# Nanobody swaps against a PRC-barrel protein

The target is a PRC-barrel domain-containing protein from the Erythrobacter/Porphyrobacter group.

Target sequence: MKTLKLALLAGALAVTPAAAMAQEVGATIYGNDGNPVGTVSEIDDQVVVIDTGKHKAAVPVSMLYDADAGKSVNATRDQVDTMMDQRVAEANAKRDAALVVGASVVSAGGRDVGKLTEVDLAADRILLESPQGMLQMRKEHFAVNPQGQLAVLYSRDQIASAATGGGAAKTTGGAS

Starting nanobody, numbered sequentially rather than by an antibody scheme: EVQLVESGGGLVQAGGSLRLSCVASGISIRGAVMAWYRQPPGNERDWVATIVGDDTDYADSVKGRFTVSRDNAKNTLYLQMNSLEPEDTATYYCWDYRYQIWGQGTLVTVSS

This is the structural model for those sequences.
Amino acid sequence: MKTLKLALLAGALAVTPAAAMAQEVGATIYGNDGNPVGTVSEIDDQVVVIDTGKHKAAVPVSMLYDADAGKSVNATRDQVDTMMDQRVAEANAKRDAALVVGASVVSAGGRDVGKLTEVDLAADRILLESPQGMLQMRKEHFAVNPQGQLAVLYSRDQIASAATGGGAAKTTGGAS
Amino acid sequence: EVQLVESGGGLVQAGGSLRLSCVASGISIRGAVMAWYRQPPGNERDWVATIVGDDTDYADSVKGRFTVSRDNAKNTLYLQMNSLEPEDTATYYCWDYRYQIWGQGTLVTVSS
Repeated sequence: MKTLKLALLAGALAVTPAAAMAQEVGATIYGNDGNPVGTVSEIDDQVVVIDTGKHKAAVPVSMLYDADAGKSVNATRDQVDTMMDQRVAEANAKRDAALVVGASVVSAGGRDVGKLTEVDLAADRILLESPQGMLQMRKEHFAVNPQGQLAVLYSRDQIASAATGGGAAKTTGGAS
Repeated sequence: EVQLVESGGGLVQAGGSLRLSCVASGISIRGAVMAWYRQPPGNERDWVATIVGDDTDYADSVKGRFTVSRDNAKNTLYLQMNSLEPEDTATYYCWDYRYQIWGQGTLVTVSS
């Protein structure tokens, strides 16, 4: 006889059917620990984007379920953030390994833009030599493209414009 | 997680047009560095077009025929393909540089 506390039965009954309920932007999504994971920032019929404050994680709508706290996913905020952090860190590790003196650099479109003449990862200072001039850049301005090339995250025209001081006399940035 | 979903592929006769869509989930495409790639049957993925802010760049083989654009309100990247040729037959993928994420691809077949 289940006259043992409604609290035990309520725990079992807290899992409502996974009914197709509309989620709205701004709604809180909870984790399997009952704590907030984040808020809905975007939604369509198939995907919910949850903003954790640190990342925007896409989750299939089919993975949402109802629990006592509310609409939920089978993860905690920390687990979501760690997974997204790891994805960016892998891309950044490939980038940092490619940031070496003498490396050829392509534009975001894969066109030659120059080569690296100085790299100081600790100081976040990279010097790109292009035909139009020298540019001082930071690690965040680079990525490894699908072909395995070191790319600067600008078009060739953007790099040419930034490097163009033309005939302008400019002291080199190397005097630090 | 971040996801990219391509659509709009299909069978088209040479000289025809298609518009491909890439719907992003989990990120805003506003200001993102994104690209279109294509993989012809039995070949490696080739670069097609890139968008950086408002700037665009194209492979020589498609320049003047293809246009990349984005609709920030729909969080969607487009590839308008005009004057299609049999050599354009491929699976088309969108790519996001920050997360290094591909979509699943959409097949375009151009017949003579």

All structures and binding outcomes here are computed predictions, not measurements.

## Valine 33 to arginine, tyrosine 97 to phenylalanine

Q: Would these swaps be a predicted gain or loss for binding?

A: A large loss. In the starting design, our first reference, CDR1's Val33 and CDR3's Tyr97 both touch target Leu153, and Tyr97 hydrogen-bonds to target Ala108's backbone. The variant cannot be placed confidently, so its contacts are unknown.

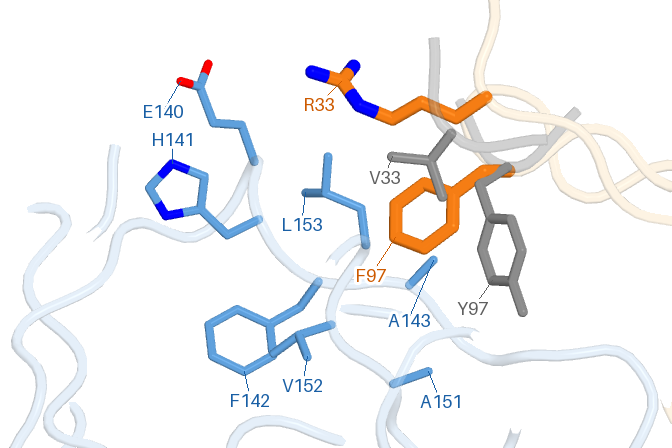
Valine 33 to arginine and tyrosine 97 to phenylalanine near target Ala143 and Leu153, with old side chains gray, new ones orange and target residues blue. Throughout, dashed lines are the polar contacts of just the one model drawn; the text counts only contacts that most of the models share.

## Glycine 26 to tyrosine, glutamine 100 to aspartate

Q: Is this variant worth pursuing?

A: Yes, it is predicted to bind better and becomes the reference. In CDR1, Gly26 only grazes the target, whereas Tyr26 packs against target Val59 and Met83 and forms a backbone hydrogen bond with Ala58. In CDR3, Asp100 trades glutamine's hydrogen bonds for a salt bridge to target Lys94. Either swap could contribute.

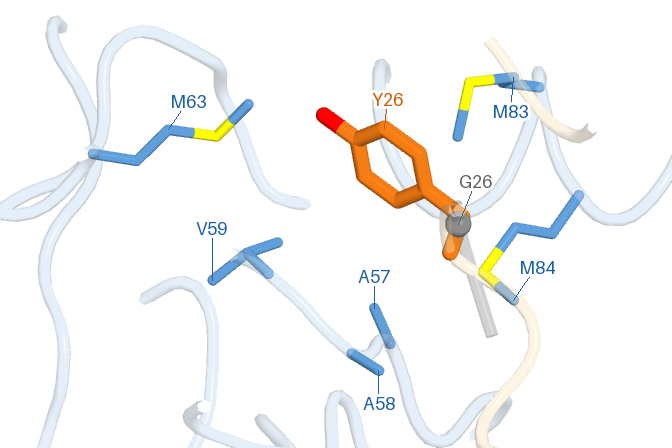
Glycine 26 to tyrosine near target Ala58, Val59 and Met83, with the old binder overlaid on the new pose.

## Aspartate 57 to glutamate, aspartate 100 to tyrosine

Q: How do these swaps change predicted binding?

A: They erode it. CDR2's Glu57 keeps the salt bridge to target Arg111 and adds hydrogen bonds. Tyr100 spreads onto target Ala143 and Val144 but forfeits the Lys94 salt bridge, while framework Tyr37 loses target Gln147. The added contacts apparently fail to compensate.

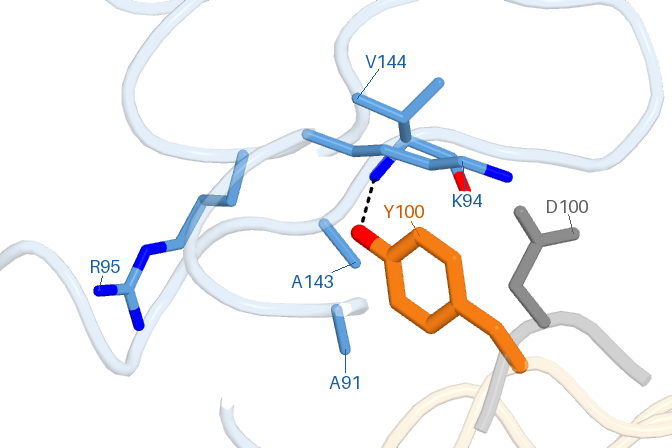
Aspartate 100 to tyrosine beside target Ala91, Lys94 and Val144.

## Serine 28 to valine, aspartate 55 to glutamine

Q: Which label fits the prediction: beneficial, detrimental or neutral?

A: Neutral, so the reference stays. CDR1's Val28 extends serine's contact with target Val49 to Lys56 and Ala58. CDR2's Gln55 preserves the hydrogen bond to target Ser155, suggesting that charge is dispensable here.

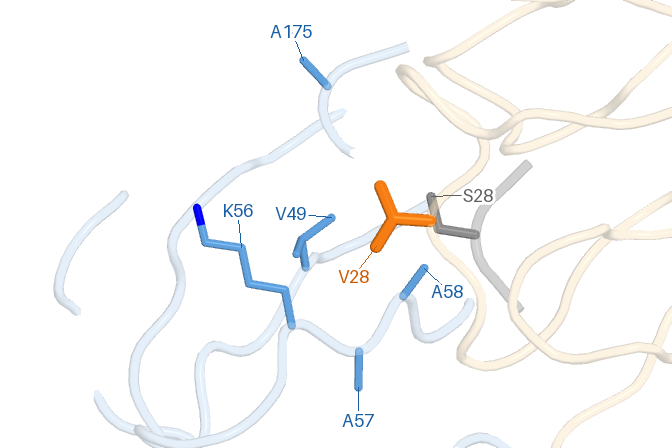
Serine 28 to valine near target Val49, Lys56 and Ala58.

## Tyrosine 99 to phenylalanine, aspartate 100 to tyrosine

Q: Is the modelled result a gain or a loss?

A: A loss. CDR3's Phe99 holds target Arg87 and Val88 but releases Met84, and Tyr100 again replaces the Lys94 salt bridge with packing. Both variants carrying Tyr100 fare worse, which casts suspicion on it without isolating it.

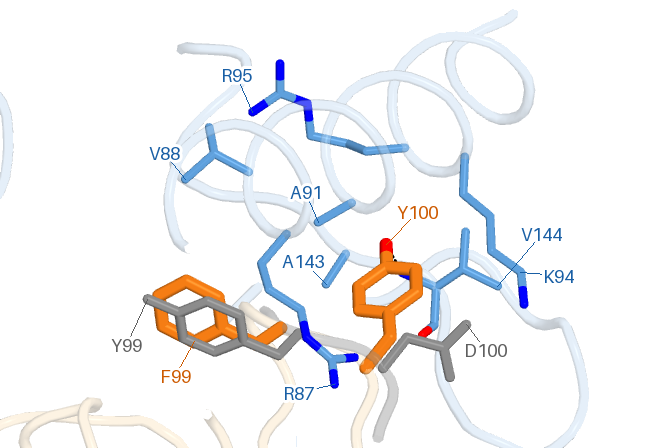
Tyrosine 99 to phenylalanine and aspartate 100 to tyrosine near target Arg87, Val88 and Lys94.

## Serine 28 to glycine, tyrosine 99 to histidine

Q: Does this pair merit pursuing?

A: Not for binding, which is predicted to stay about the same. Gly28 gives up target Val49, and His99 keeps target Arg87 while losing Met84 and Val88. Those lost contacts seem to matter little.

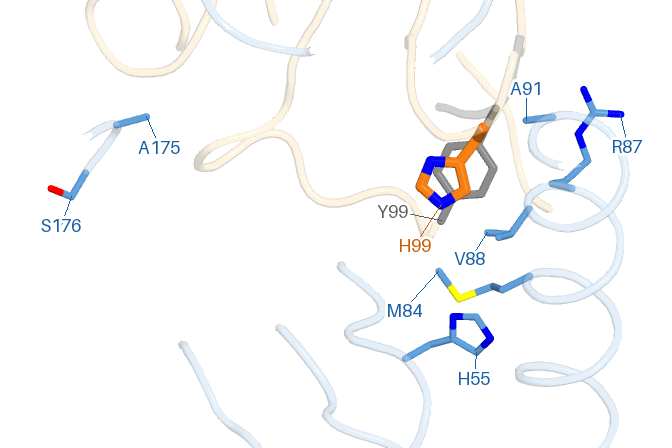
Tyrosine 99 to histidine near target Met84, Arg87 and Val88.

## Serine 28 to glycine, valine 33 to serine

Q: What happens to predicted binding?

A: It drops sharply. Gly28 again releases target Val49, and the small, polar Ser33 scarcely reaches target Leu153. Since the previous variant tolerates Gly28, losing valine's hydrophobic contact is the likelier cause.

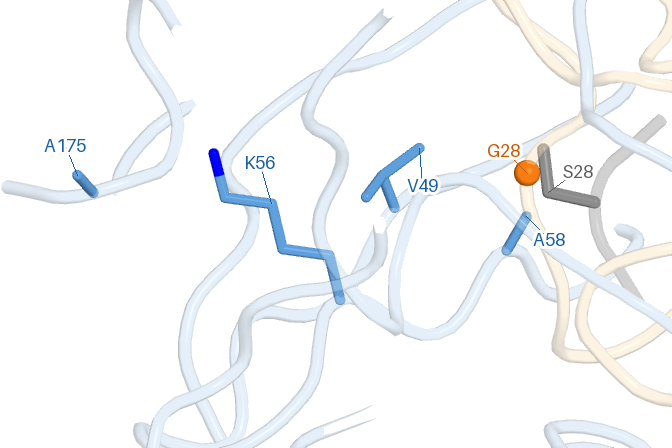
Serine 28 to glycine near target Val49 and Ala58.

## Serine 28 to tryptophan, tyrosine 97 to alanine

Q: Does the model call this beneficial, detrimental or neutral?

A: Beneficial, and both swaps enter the reference. Trp28 spans target Glu42, Val49 and Ala58, where serine reaches only Val49. Ala97 surrenders tyrosine's hydrogen bond to target Ala108 and most of its packing. The broad indole ring plausibly outweighs that sacrifice, though neither swap is tested alone.

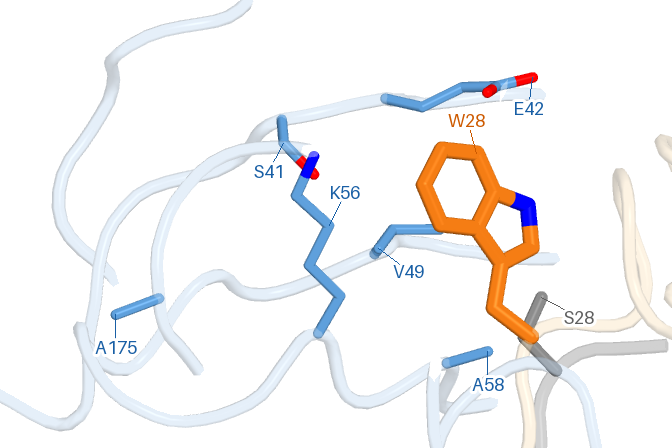
Serine 28 to tryptophan beside target Glu42, Val49 and Ala58.

## Tyrosine 26 to serine, isoleucine 101 to tyrosine

Q: Should we expect a gain or a loss?

A: A large predicted loss. Ser26 retains the backbone bond to target Ala58 but abandons tyrosine's packing against Ala57, Val59, Val80, Met83 and Met84. CDR3's Tyr101 touches target Arg87 as isoleucine does, so the uncovered hydrophobic patch is the stronger suspect.

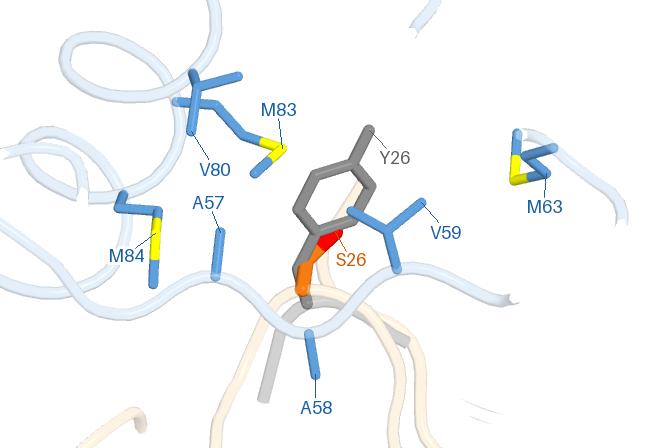
Tyrosine 26 to serine near target Val59, Val80, Met83 and Met84.

## Tyrosine 99 to leucine, aspartate 100 to asparagine

Q: Is this variant worth taking further?

A: Not for binding; the prediction is essentially unchanged. Leu99 still rests on target Arg87 and Val88. Asn100 loses the salt bridge to target Lys94 but hydrogen-bonds to Val144's backbone. That bridge therefore looks replaceable, and Tyr100's trouble may be its bulk.

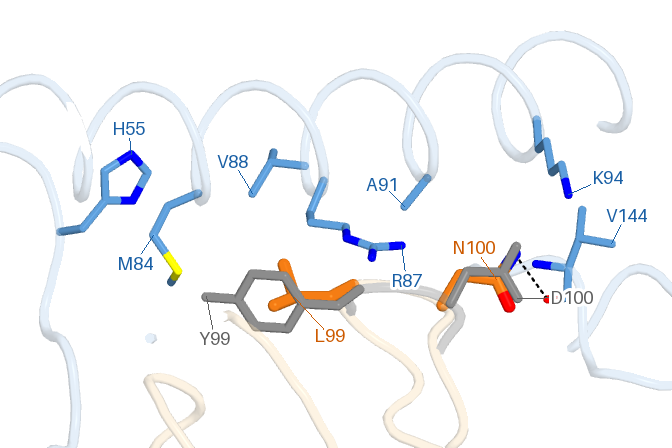
Tyrosine 99 to leucine and aspartate 100 to asparagine near target Arg87, Lys94 and Val144.

## Valine 33 to methionine, isoleucine 101 to aspartate

Q: How does modelled binding respond?

A: It erodes badly. Met33 keeps target Leu153 and adds Ala108, while Asp101 exchanges packing on target Arg87 for a salt bridge. These contacts do not explain the drop, although binder Tyr26 also slips off target Ala57 and Val80.

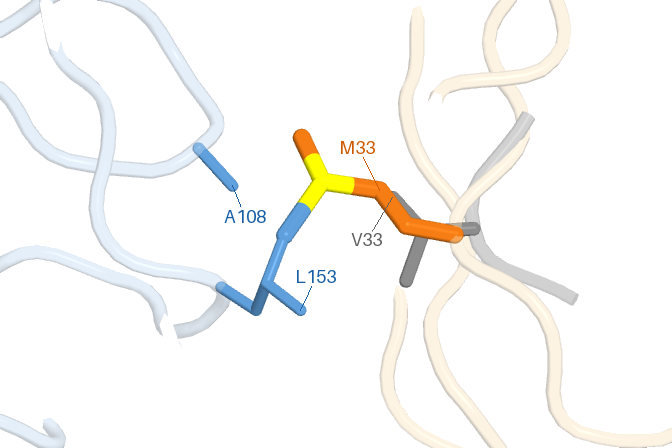
Valine 33 to methionine near target Ala108 and Leu153.

## Tyrosine 26 to glycine, tryptophan 28 to threonine

Q: Is the predicted effect beneficial, detrimental or neutral?

A: Strongly detrimental. Gly26 keeps only the backbone bond to target Ala58, and Thr28 touches target Lys56 instead of tryptophan's partners. Removing both rings probably leaves too much nonpolar surface uncovered.

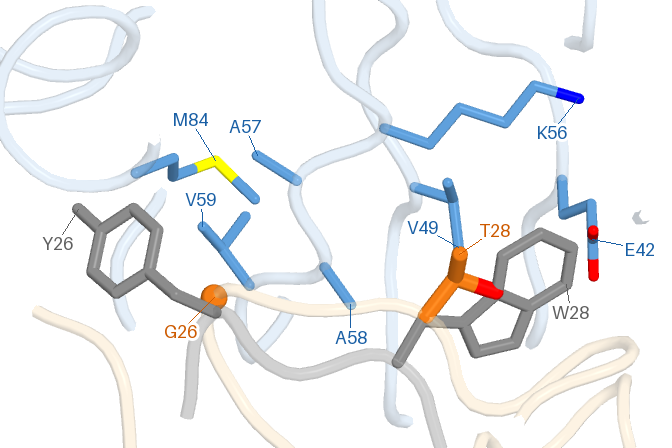
Tyrosine 26 to glycine and tryptophan 28 to threonine near target Val49, Lys56 and Val59.

## Tyrosine 26 to methionine, threonine 50 to serine

Q: Would this be a computed gain or loss?

A: A loss. Met26 keeps the backbone bond but packs only against target Met84. CDR2's Ser50, lacking threonine's methyl, still hydrogen-bonds to target Ala108 but no longer packs there. Either reduction in packing could be responsible.

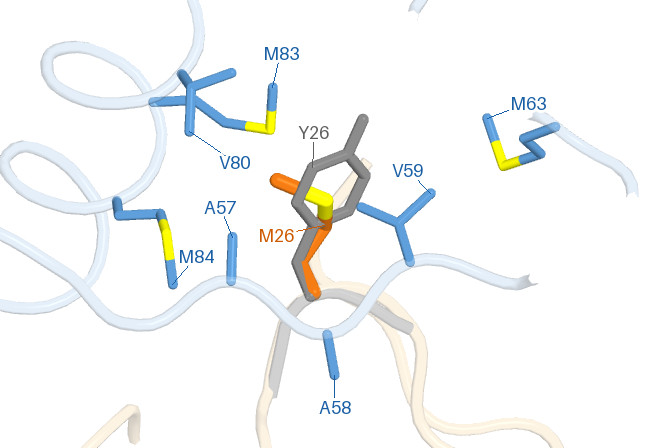
Tyrosine 26 to methionine near target Ala58, Val59 and Met84.

## Arginine 30 to serine, alanine 97 to tryptophan

Q: Are these swaps worth pursuing?

A: Not for binding, which is modelled as about level. CDR1's Ser30 drops the salt bridge to target Glu42, while Trp97 reaches well beyond alanine to target Phe142, Ala143 and Ala151 through Leu153. The effects may cancel, or both may be small.

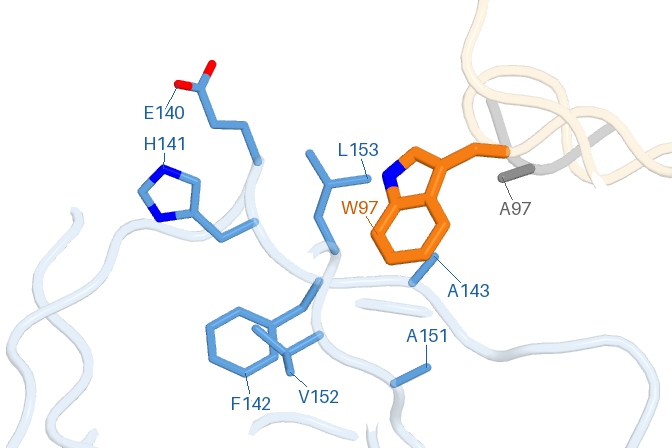
Alanine 97 to tryptophan near target Phe142, Ala143 and Leu153.

## Tyrosine 26 to glycine, tryptophan 28 to leucine

Q: What do these swaps do to expected binding?

A: They weaken it greatly. Gly26 again offers only its backbone, and Leu28 holds target Val49 but not Glu42 or Ala58. An aliphatic side chain at 28 evidently cannot stand in for both rings.

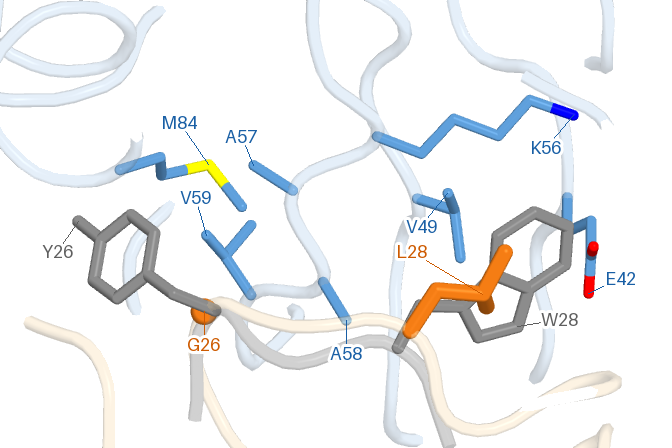
Tyrosine 26 to glycine and tryptophan 28 to leucine near target Glu42, Val49 and Ala58.

## What the target wants

The best design carries glycine 26 to tyrosine, serine 28 to tryptophan, tyrosine 97 to alanine and glutamine 100 to aspartate. It is predicted to bind far better than the start, with a confidently modelled interface.

Final sequence: EVQLVESGGGLVQAGGSLRLSCVASYIWIRGAVMAWYRQPPGNERDWVATIVGDDTDYADSVKGRFTVSRDNAKNTLYLQMNSLEPEDTATYYCWDARYDIWGQGTLVTVSS

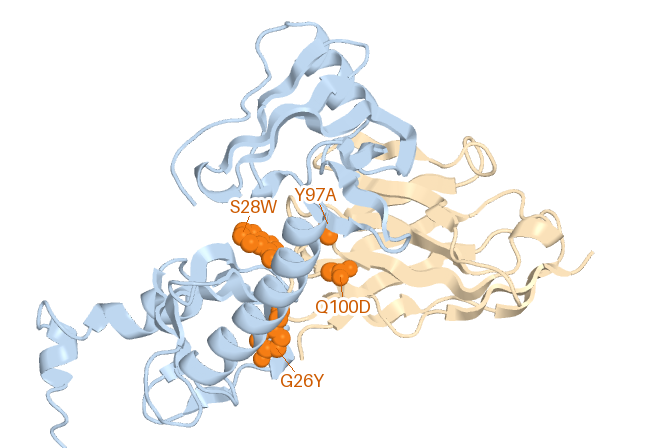
The final complex, with the target pale blue, the binder pale orange and the changed side chains as orange spheres.

The predictions favor large aromatics in CDR1: Tyr26 against target Val59, Val80, Met83 and Met84, and Trp28 over target Val49 and Ala58. They also favor keeping Val33 against target Leu153, since every variant replacing it fares far worse. Binder position 100 seems to suit a compact polar residue, aspartate or asparagine, near target Lys94, while 97 and 99 accept varied side chains.

The best design also retains Thr50 on target Ala108, an acidic residue at 57 facing target Arg111, Ile101 on target Arg87, and framework contacts around target Pro146, though their individual worth is untested.

The predictions argue against shrinking Tyr26, replacing Val33 or Ile101, or placing tyrosine at 100. Because every swap comes paired with another, these preferences remain inferences.